# Designing a minibinder against a RelE/StbE family toxin

A tryptophan stands out on one helix of this binding site, amid other aromatic side chains, a methionine and several basic residues. The target is a RelE/StbE family addiction module toxin from Enterobacterales, and the binder is a helical protein of 91 residues.

Target sequence: MKENKRSKLPRRVEYTRTFAKAWERYNRAGRRNMNNMTEVMKLLFIGSALPAEFLDHYLLGGDWDNAKECHIGGDFLLIYRVDEKQNLLTFINLGTHSELFE

Starting binder: DEELIALLDDDDDEDENGSVEEYEYEFLKLIIMGQASSLYNSAKAGIDDEEEAKEKAFKALVKVVAKYVKEYGLSDSQVKTLLKKGKKVIN

The two are predicted to dock like this:
Amino acid sequence: MKENKRSKLPRRVEYTRTFAKAWERYNRAGRRNMNNMTEVMKLLFIGSALPAEFLDHYLLGGDWDNAKECHIGGDFLLIYRVDEKQNLLTFINLGTHSELFE
Amino acid sequence: DEELIALLDDDDDEDENGSVEEYEYEFLKLIIMGQASSLYNSAKAGIDDEEEAKEKAFKALVKVVAKYVKEYGLSDSQVKTLLKKGKKVIN
């Protein structure tokens, strides 16, 4: 069992000011499944593949510059970017589809 | 968990942003910020006295940090910084 539990290096993490504000706001409100959000963030941090139900995929469009979106639950999304060369995970934003794209 | 709280009373002043070299540490700072907000909101909903609500929220935050010490093997300096960050968010 003990082979390769710590073989992957966790990613370097940064986040935008917009993400930090939304992160604190949603945690304080308590109306969304922030446990799922946190678990997804942990998986991304350690570099594990996300379960298929999170519908992880690249966002299309020039403004997103290789950013990805995943579905935390219902109309609640996490926007992030990974730079594999730098092993860098950037949390860009979170929120509803309307908040993020409209 | 009183051992972790005692770190805050230590006169050994460390820069909150001193040597930020560990990837796990940056992630945990983000997590602590969110957890502190959630814990304070929950405590305030049930307690009229604002200082009592803040104290309850902080005690709960200490338990969260204790779990991360065991999971990630945090140093005393890292624990002190995380608790300071969370206390700042609560206050």

The binder initially presents its second helix to the target. Its Leu30 and Ile31 meet that tryptophan, target Trp23, while its Phe27 lies against neighboring, mostly nonpolar residues.

All structures and binding outcomes here are computed predictions, not measurements. Each step makes one replacement in the incumbent, the best design so far, and is judged against it.

## Step 1: Val89 to Asp

Binder Val89, on the fourth helix, only grazes target Glu24 and Arg28. The replacement leaves predicted binding about the same and is not kept. Asp89 still just skims target Arg28, probably too loosely for the opposite charges to matter.

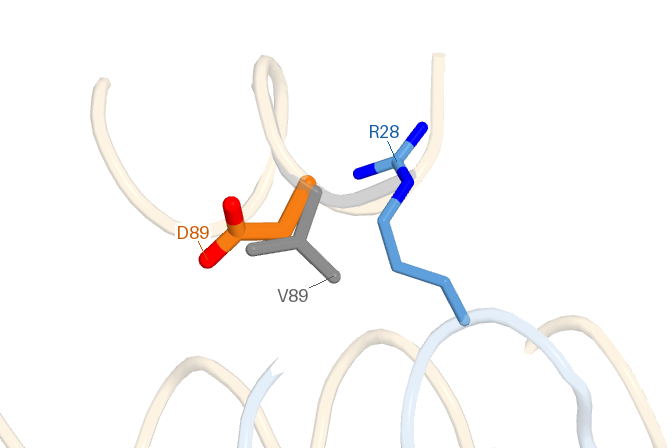
Val89 (gray) to Asp (orange) near target Arg28 (blue), with the old binder overlaid on the new pose. These views use one predicted model apiece and draw its polar contacts as dashes; only those that persist from model to model count as bonds in the text.

## Step 2: Glu24 to Asp

On the second helix, binder Glu24 rests against target Phe45. The variant performs like the incumbent in silico, so the incumbent stays. Asp24 keeps that contact, suggesting that the length of the acid matters little here.

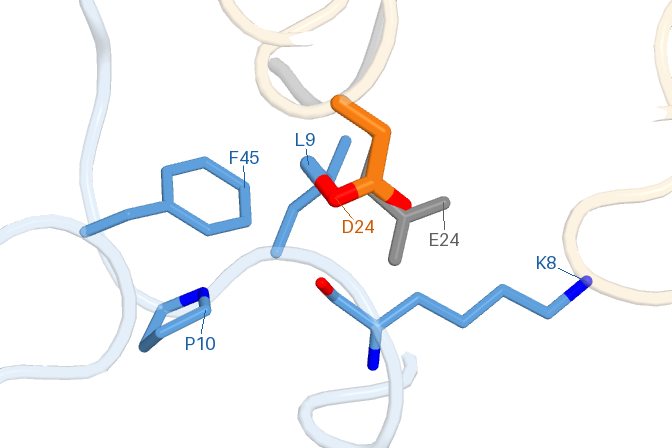
Glu24 to Asp, with target Pro10 and Phe45.

## Step 3: Leu30 to Glu

Binder Leu30 nestles among target Tyr15, Phe19, Trp23, Met41 and Phe91, and its backbone hydrogen-bonds to Trp23. The result is a predicted loss, and leucine stays. The variant cannot be placed reliably on the target. A likely cause is the cost of stripping water from a carboxylate in nonpolar surroundings.

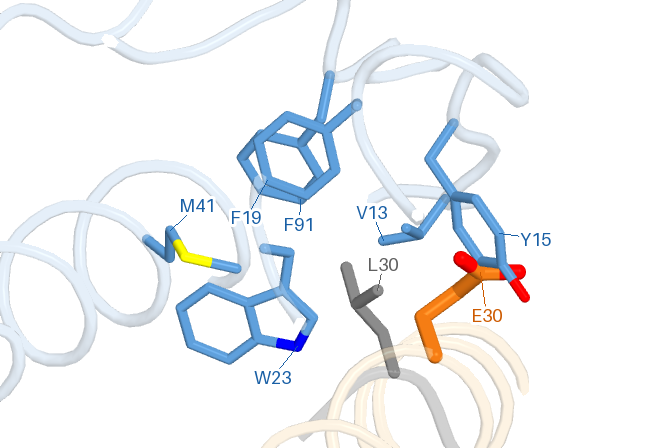
Leu30 to Glu, overlaid on the earlier pose among target Tyr15, Phe19, Trp23, Met41 and Phe91.

## Step 4: Met33 to Val

Binder Met33, about a turn further along, brushes target Tyr15, Ala20, Trp23 and Glu24. The modelled interaction holds level, and the replacement is set aside. Val33 has no consistent partner, so methionine's glancing contacts apparently contribute little.

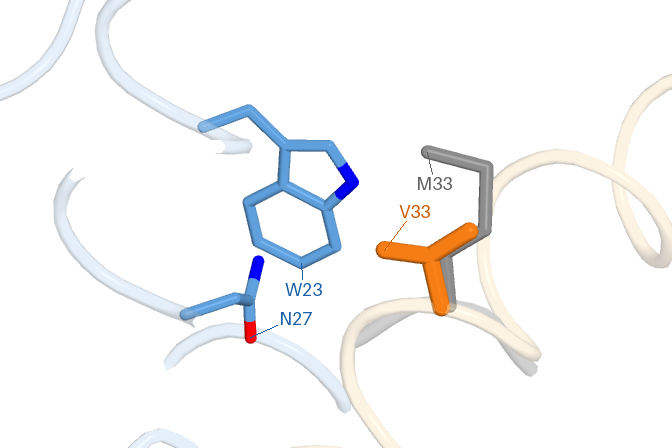
Met33 to Val near target Trp23 and Asn27, with the old binder overlaid on the new pose.

## Step 5: Ser37 to Asp

Binder Ser37 lies against target Arg28. Neither a gain nor a loss is predicted, and serine remains. Asp37 forms a salt bridge with target Arg28 and touches Asn27, but binder Tyr40 and Asn41 stop packing against that arginine. These changes may cancel.

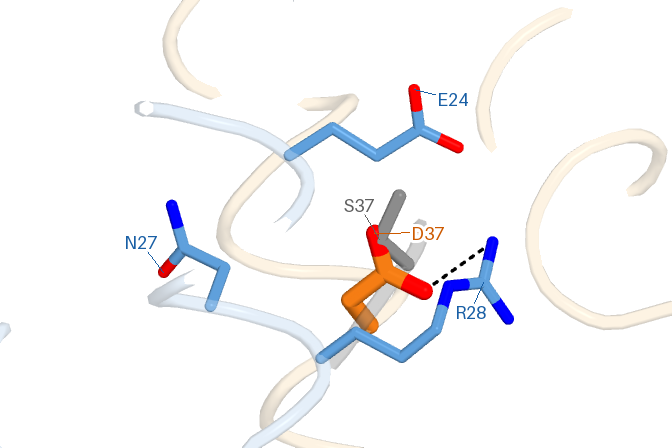
Ser37 to Asp, with target Glu24, Asn27 and Arg28.

## Step 6: Phe27 to Glu

The ring of binder Phe27 contacts target Val13, Met41, Lys42, Phe45 and Phe91. This variant underperforms in silico and is dropped. No dependable pose emerges, but glutamate presumably suits this greasy patch poorly, even with a lysine nearby.

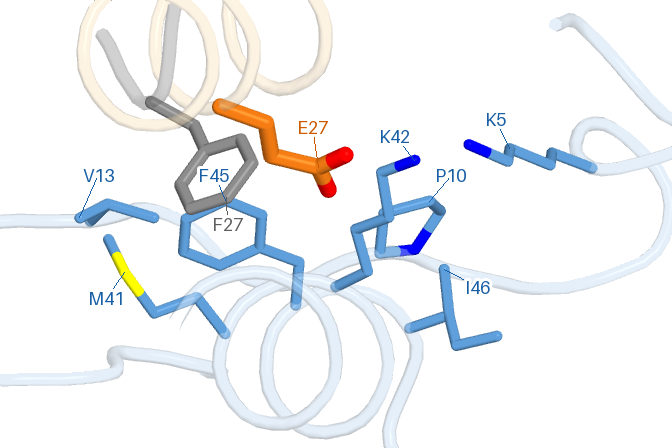
Phe27 to Glu, with target Val13, Met41, Lys42 and Phe45.

## Step 7: Asn41 to Glu

Binder Asn41 leans on target Arg28 and hydrogen-bonds to its backbone. Predicted binding scarcely moves, leaving the incumbent in place. Glu41 gives up both contacts and merely grazes target Gly30, which suggests they are dispensable in this design.

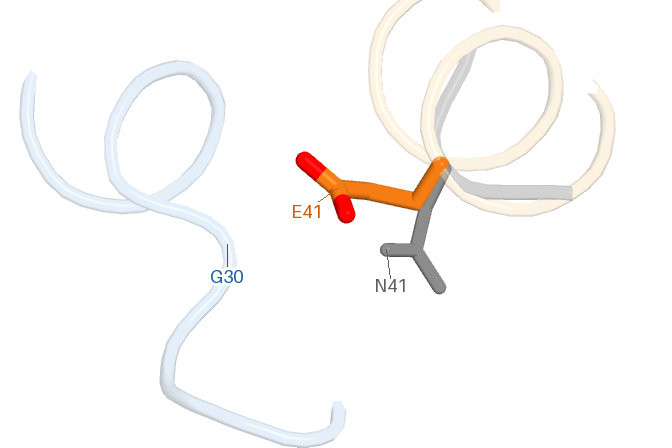
Asn41 to Glu near target Gly30, with the old binder overlaid on the new pose.

## Step 8: Gly34 to Met

Binder Gly34, within the second helix, makes faint contact with target Trp23 and Asn27. The modelled interaction gets weaker, so glycine is retained. The variant's placement is uncertain. Glycine may allow a close approach of the helix that a long side chain obstructs.

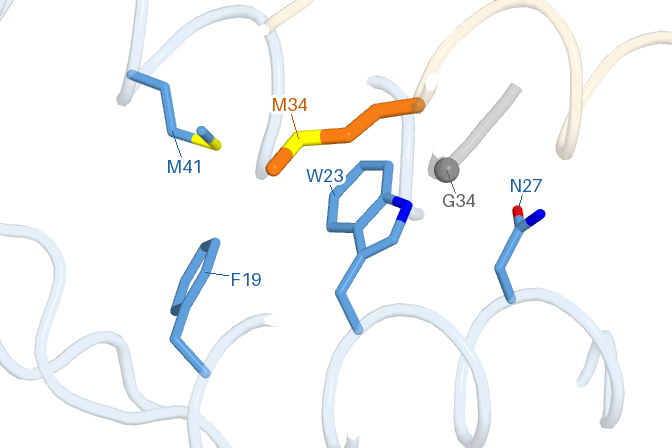
Gly34 to Met, with target Phe19, Trp23, Asn27 and Met41.

## Step 9: Tyr23 to Lys

Binder Tyr23 lies along target Pro10, Arg11 and Arg12. The two designs are roughly tied in silico, and tyrosine stays. Lys23 reaches the same residues and hydrogen-bonds to the backbone of target Pro10. Its long hydrocarbon stem plausibly substitutes for the ring.

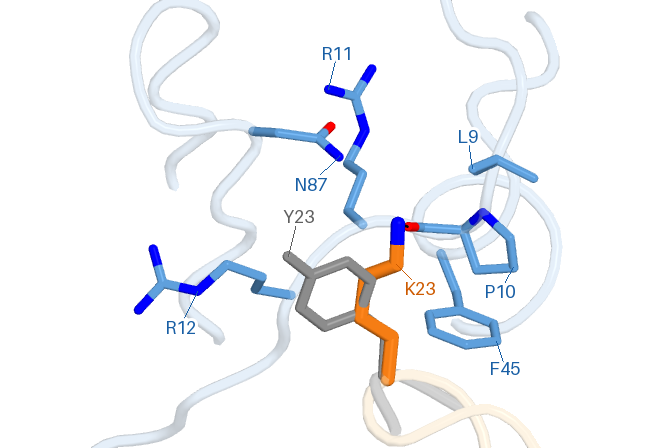
Tyr23 to Lys, with target Pro10, Arg11 and Arg12.

## Step 10: Phe27 to Ile

Binder Phe27 covers the target patch of Val13, Met41, Lys42, Phe45 and Phe91. Isoleucine is expected to bind about equally well and is not adopted. The pose shifts, yet Ile27 keeps these partners except Lys42, which binder Ile31 picks up. Nonpolar character seems to matter more than aromaticity.

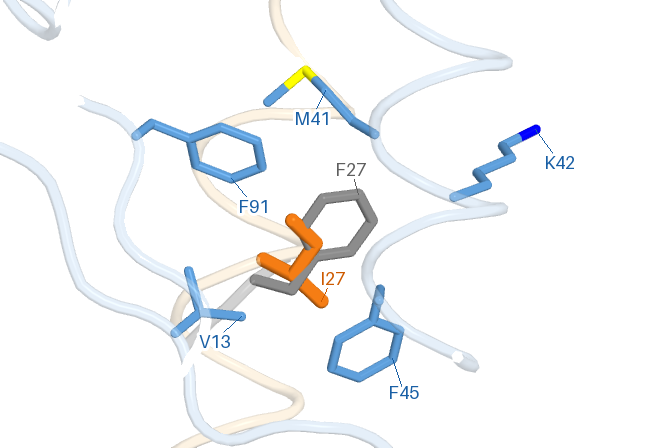
Phe27 to Ile, with target Val13, Met41, Lys42, Phe45 and Phe91.

## Step 11: Phe27 to Lys

The same binder ring, seated against target Val13, Phe45 and their neighbors, now gives way to a positive side chain. A predicted loss follows, and phenylalanine remains. There is no trustworthy pose to inspect. With both charges disfavored and isoleucine tolerated, the patch appears to require a hydrophobic partner.

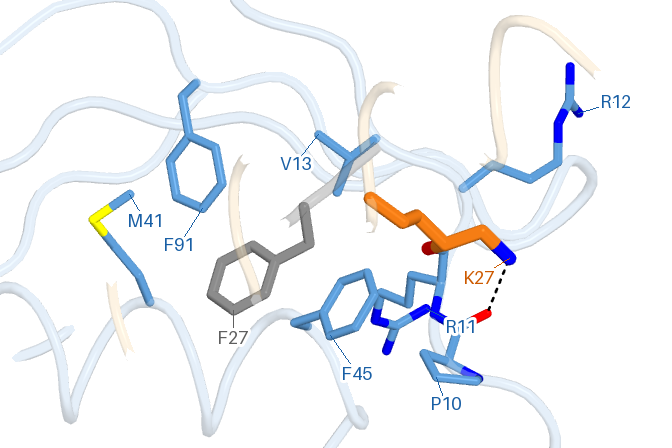
Phe27 to Lys, with target Val13, Met41, Phe45 and Phe91.

## Step 12: Leu39 to Ser

Binder Leu39 sits on the second helix without any lasting target contact. The variant outperforms the starting design in silico and becomes the incumbent.

Ser39 has no steady partner either, but the pose shifts. Binder Ile31 gains contact with target Thr38, Met41 and Lys42, while binder Ser37, Tyr40 and Asn41 no longer rest on target Arg28. The benefit may come from this reseating, though the contacts do not explain why serine brings it about.

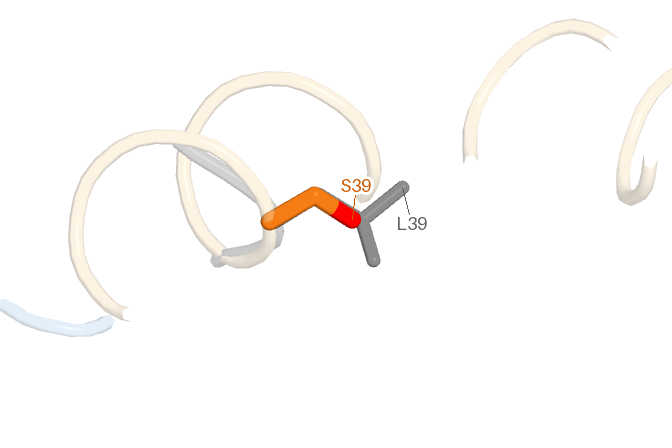
Leu39 to Ser, with the old binder overlaid on the new pose and no target residue near enough to draw.

## Step 13: Leu30 to Glu

In the new incumbent, binder Leu30 still sits among target Tyr15, Phe19, Trp23, Met41 and Phe91. The predicted loss is large, and the replacement is discarded. Again no reliable pose results, reinforcing the inference that this aromatic pocket resists a buried charge.

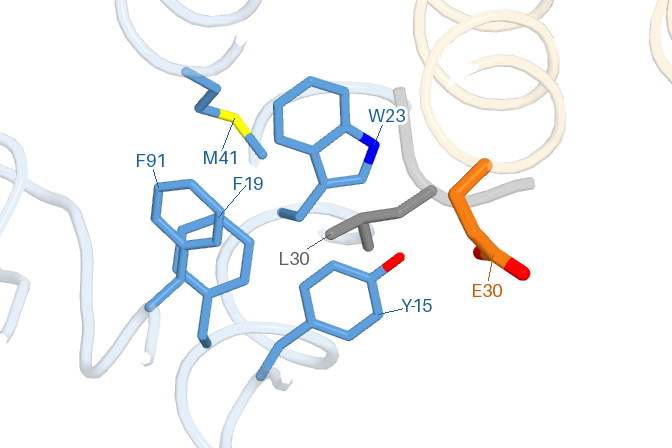
Leu30 to Glu, with target Tyr15, Phe19, Trp23, Met41 and Phe91.

## Step 14: Asn41 to Tyr

Binder Asn41 now touches target Gly30 and hydrogen-bonds to the backbone of target Arg32. The variant is expected to be a weaker binder and is not kept. Tyr41 lies against target Arg28 in a shifted pose. Binder Ser37 loses target Asn27 and binder Ile31 loses target Lys42, which may outweigh a new salt bridge from binder Glu71 to that lysine.

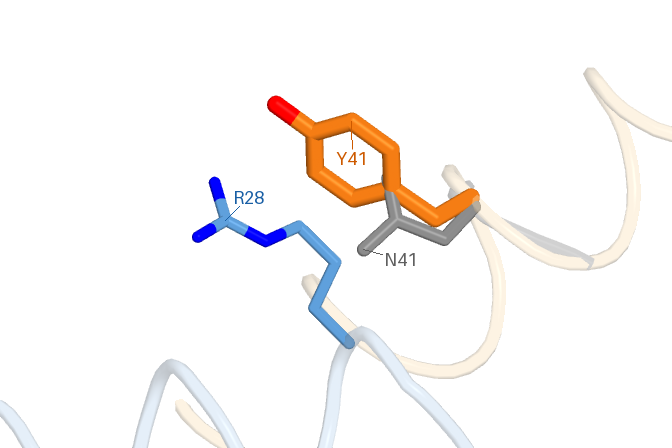
Asn41 to Tyr near target Arg28, with the old binder overlaid on the new pose.

## Step 15: Asn41 to Thr

Binder Asn41, beside the target loop at Gly30 and Arg32, is exchanged for a small, branched residue. The modelled interaction weakens, so asparagine stays. Thr41 hydrogen-bonds to the backbone of target Arg28, the pose moves, and binder Ile31 loses target Thr38, Met41 and Lys42. Asparagine may support the newer pose, which would explain why replacing it was harmless before Ser39 arrived.

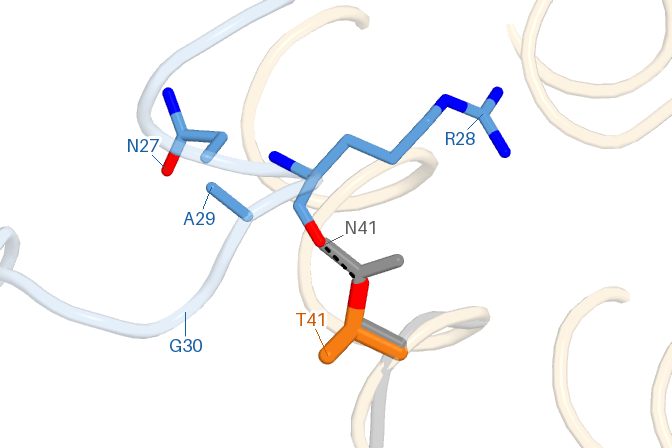
Asn41 to Thr near target Arg28 and Gly30, with the old binder overlaid on the new pose.

## Step 16: Met33 to Gln

In the incumbent, binder Met33 rests on target Asn27. This replacement brings a predicted gain and is carried forward with Ser39. Gln33 hydrogen-bonds to target Trp23, and binder Asn41 adds a hydrogen bond to the backbone of target Gly30. Glutamine plausibly helps by combining methionine's reach with a polar tip, both of which valine lacks.

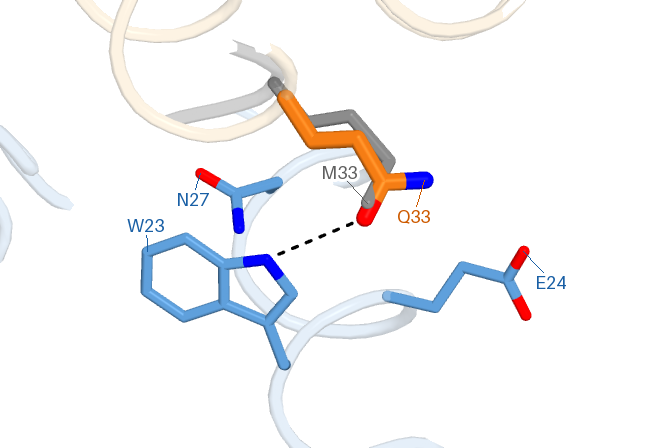
Met33 to Gln, with target Trp23, Glu24 and Asn27.

## Step 17: Lys44 to Pro

Binder Lys44, late in the second helix, lightly brushes target Gly30. The variant underperforms in silico, and lysine is retained. Pro44 makes no persistent target contact. Proline lacks the backbone amide hydrogen used in helical bonding, so local distortion is a likely cause.

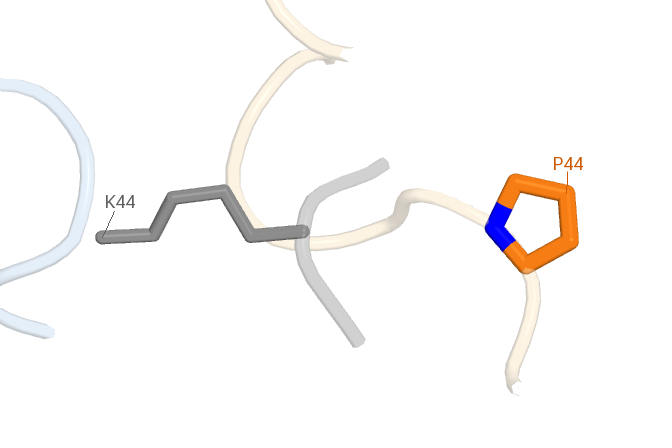
Lys44 to Pro, with the old binder overlaid on the new pose and no target residue near enough to draw.

## Step 18: Gln35 to Asp

Binder Gln35 only just reaches target Thr38 and Lys42. The modelled interaction gets stronger, making this variant the incumbent. Asp35 forms a salt bridge with target Lys42. The charge pair apparently outweighs the hydrogen bonds lost elsewhere, including the one from binder Gln33 to target Trp23.

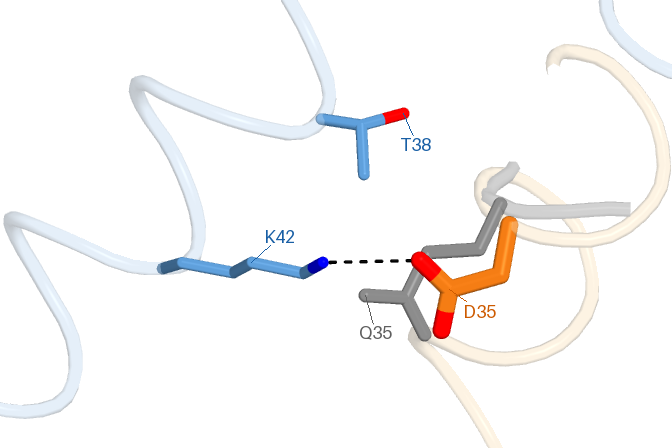
Gln35 to Asp, with target Thr38 and Lys42.

## The resulting design

The best design combines Leu39 to Ser, Met33 to Gln and Gln35 to Asp. It shows a large predicted gain over the start, and its interface is modelled with moderate confidence.

Final binder: DEELIALLDDDDDEDENGSVEEYEYEFLKLIIQGDASSSYNSAKAGIDDEEEAKEKAFKALVKVVAKYVKEYGLSDSQVKTLLKKGKKVIN

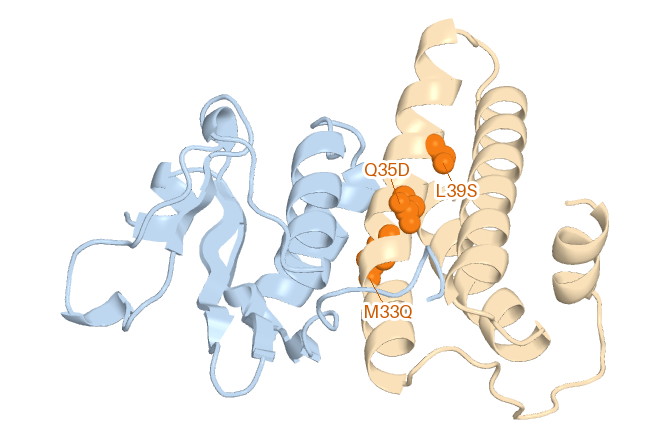
The final complex, with the target pale blue, the binder pale orange and the replaced side chains as orange spheres.

## What this target wants from a binder

The predictions favor a helix with a hydrophobic center. Binder Leu30 fills the pocket lined by target Tyr15, Phe19, Trp23, Met41 and Phe91. Binder position 27 needs a sizeable nonpolar side chain, phenylalanine or isoleucine, against target Val13 and Phe45. Binder Ile31, never itself varied, extends this packing to target Thr38 and Lys42.

Around that center, the predictions favor polar residues on the binder: Asp35 opposite target Lys42, Gln33 beside target Trp23 and Asn27, and Ser39 away from direct contact. With Ser39 present, asparagine is preferred to tyrosine or threonine at binder position 41, although it is not among the final design's steady contacts. Binder positions 23, 24, 37 and 89 each tolerate the one replacement tried.

The changes to avoid, on these predictions, are a charge of either sign at binder position 27, an acid at 30, a bulky residue such as methionine at 34, and proline at 44.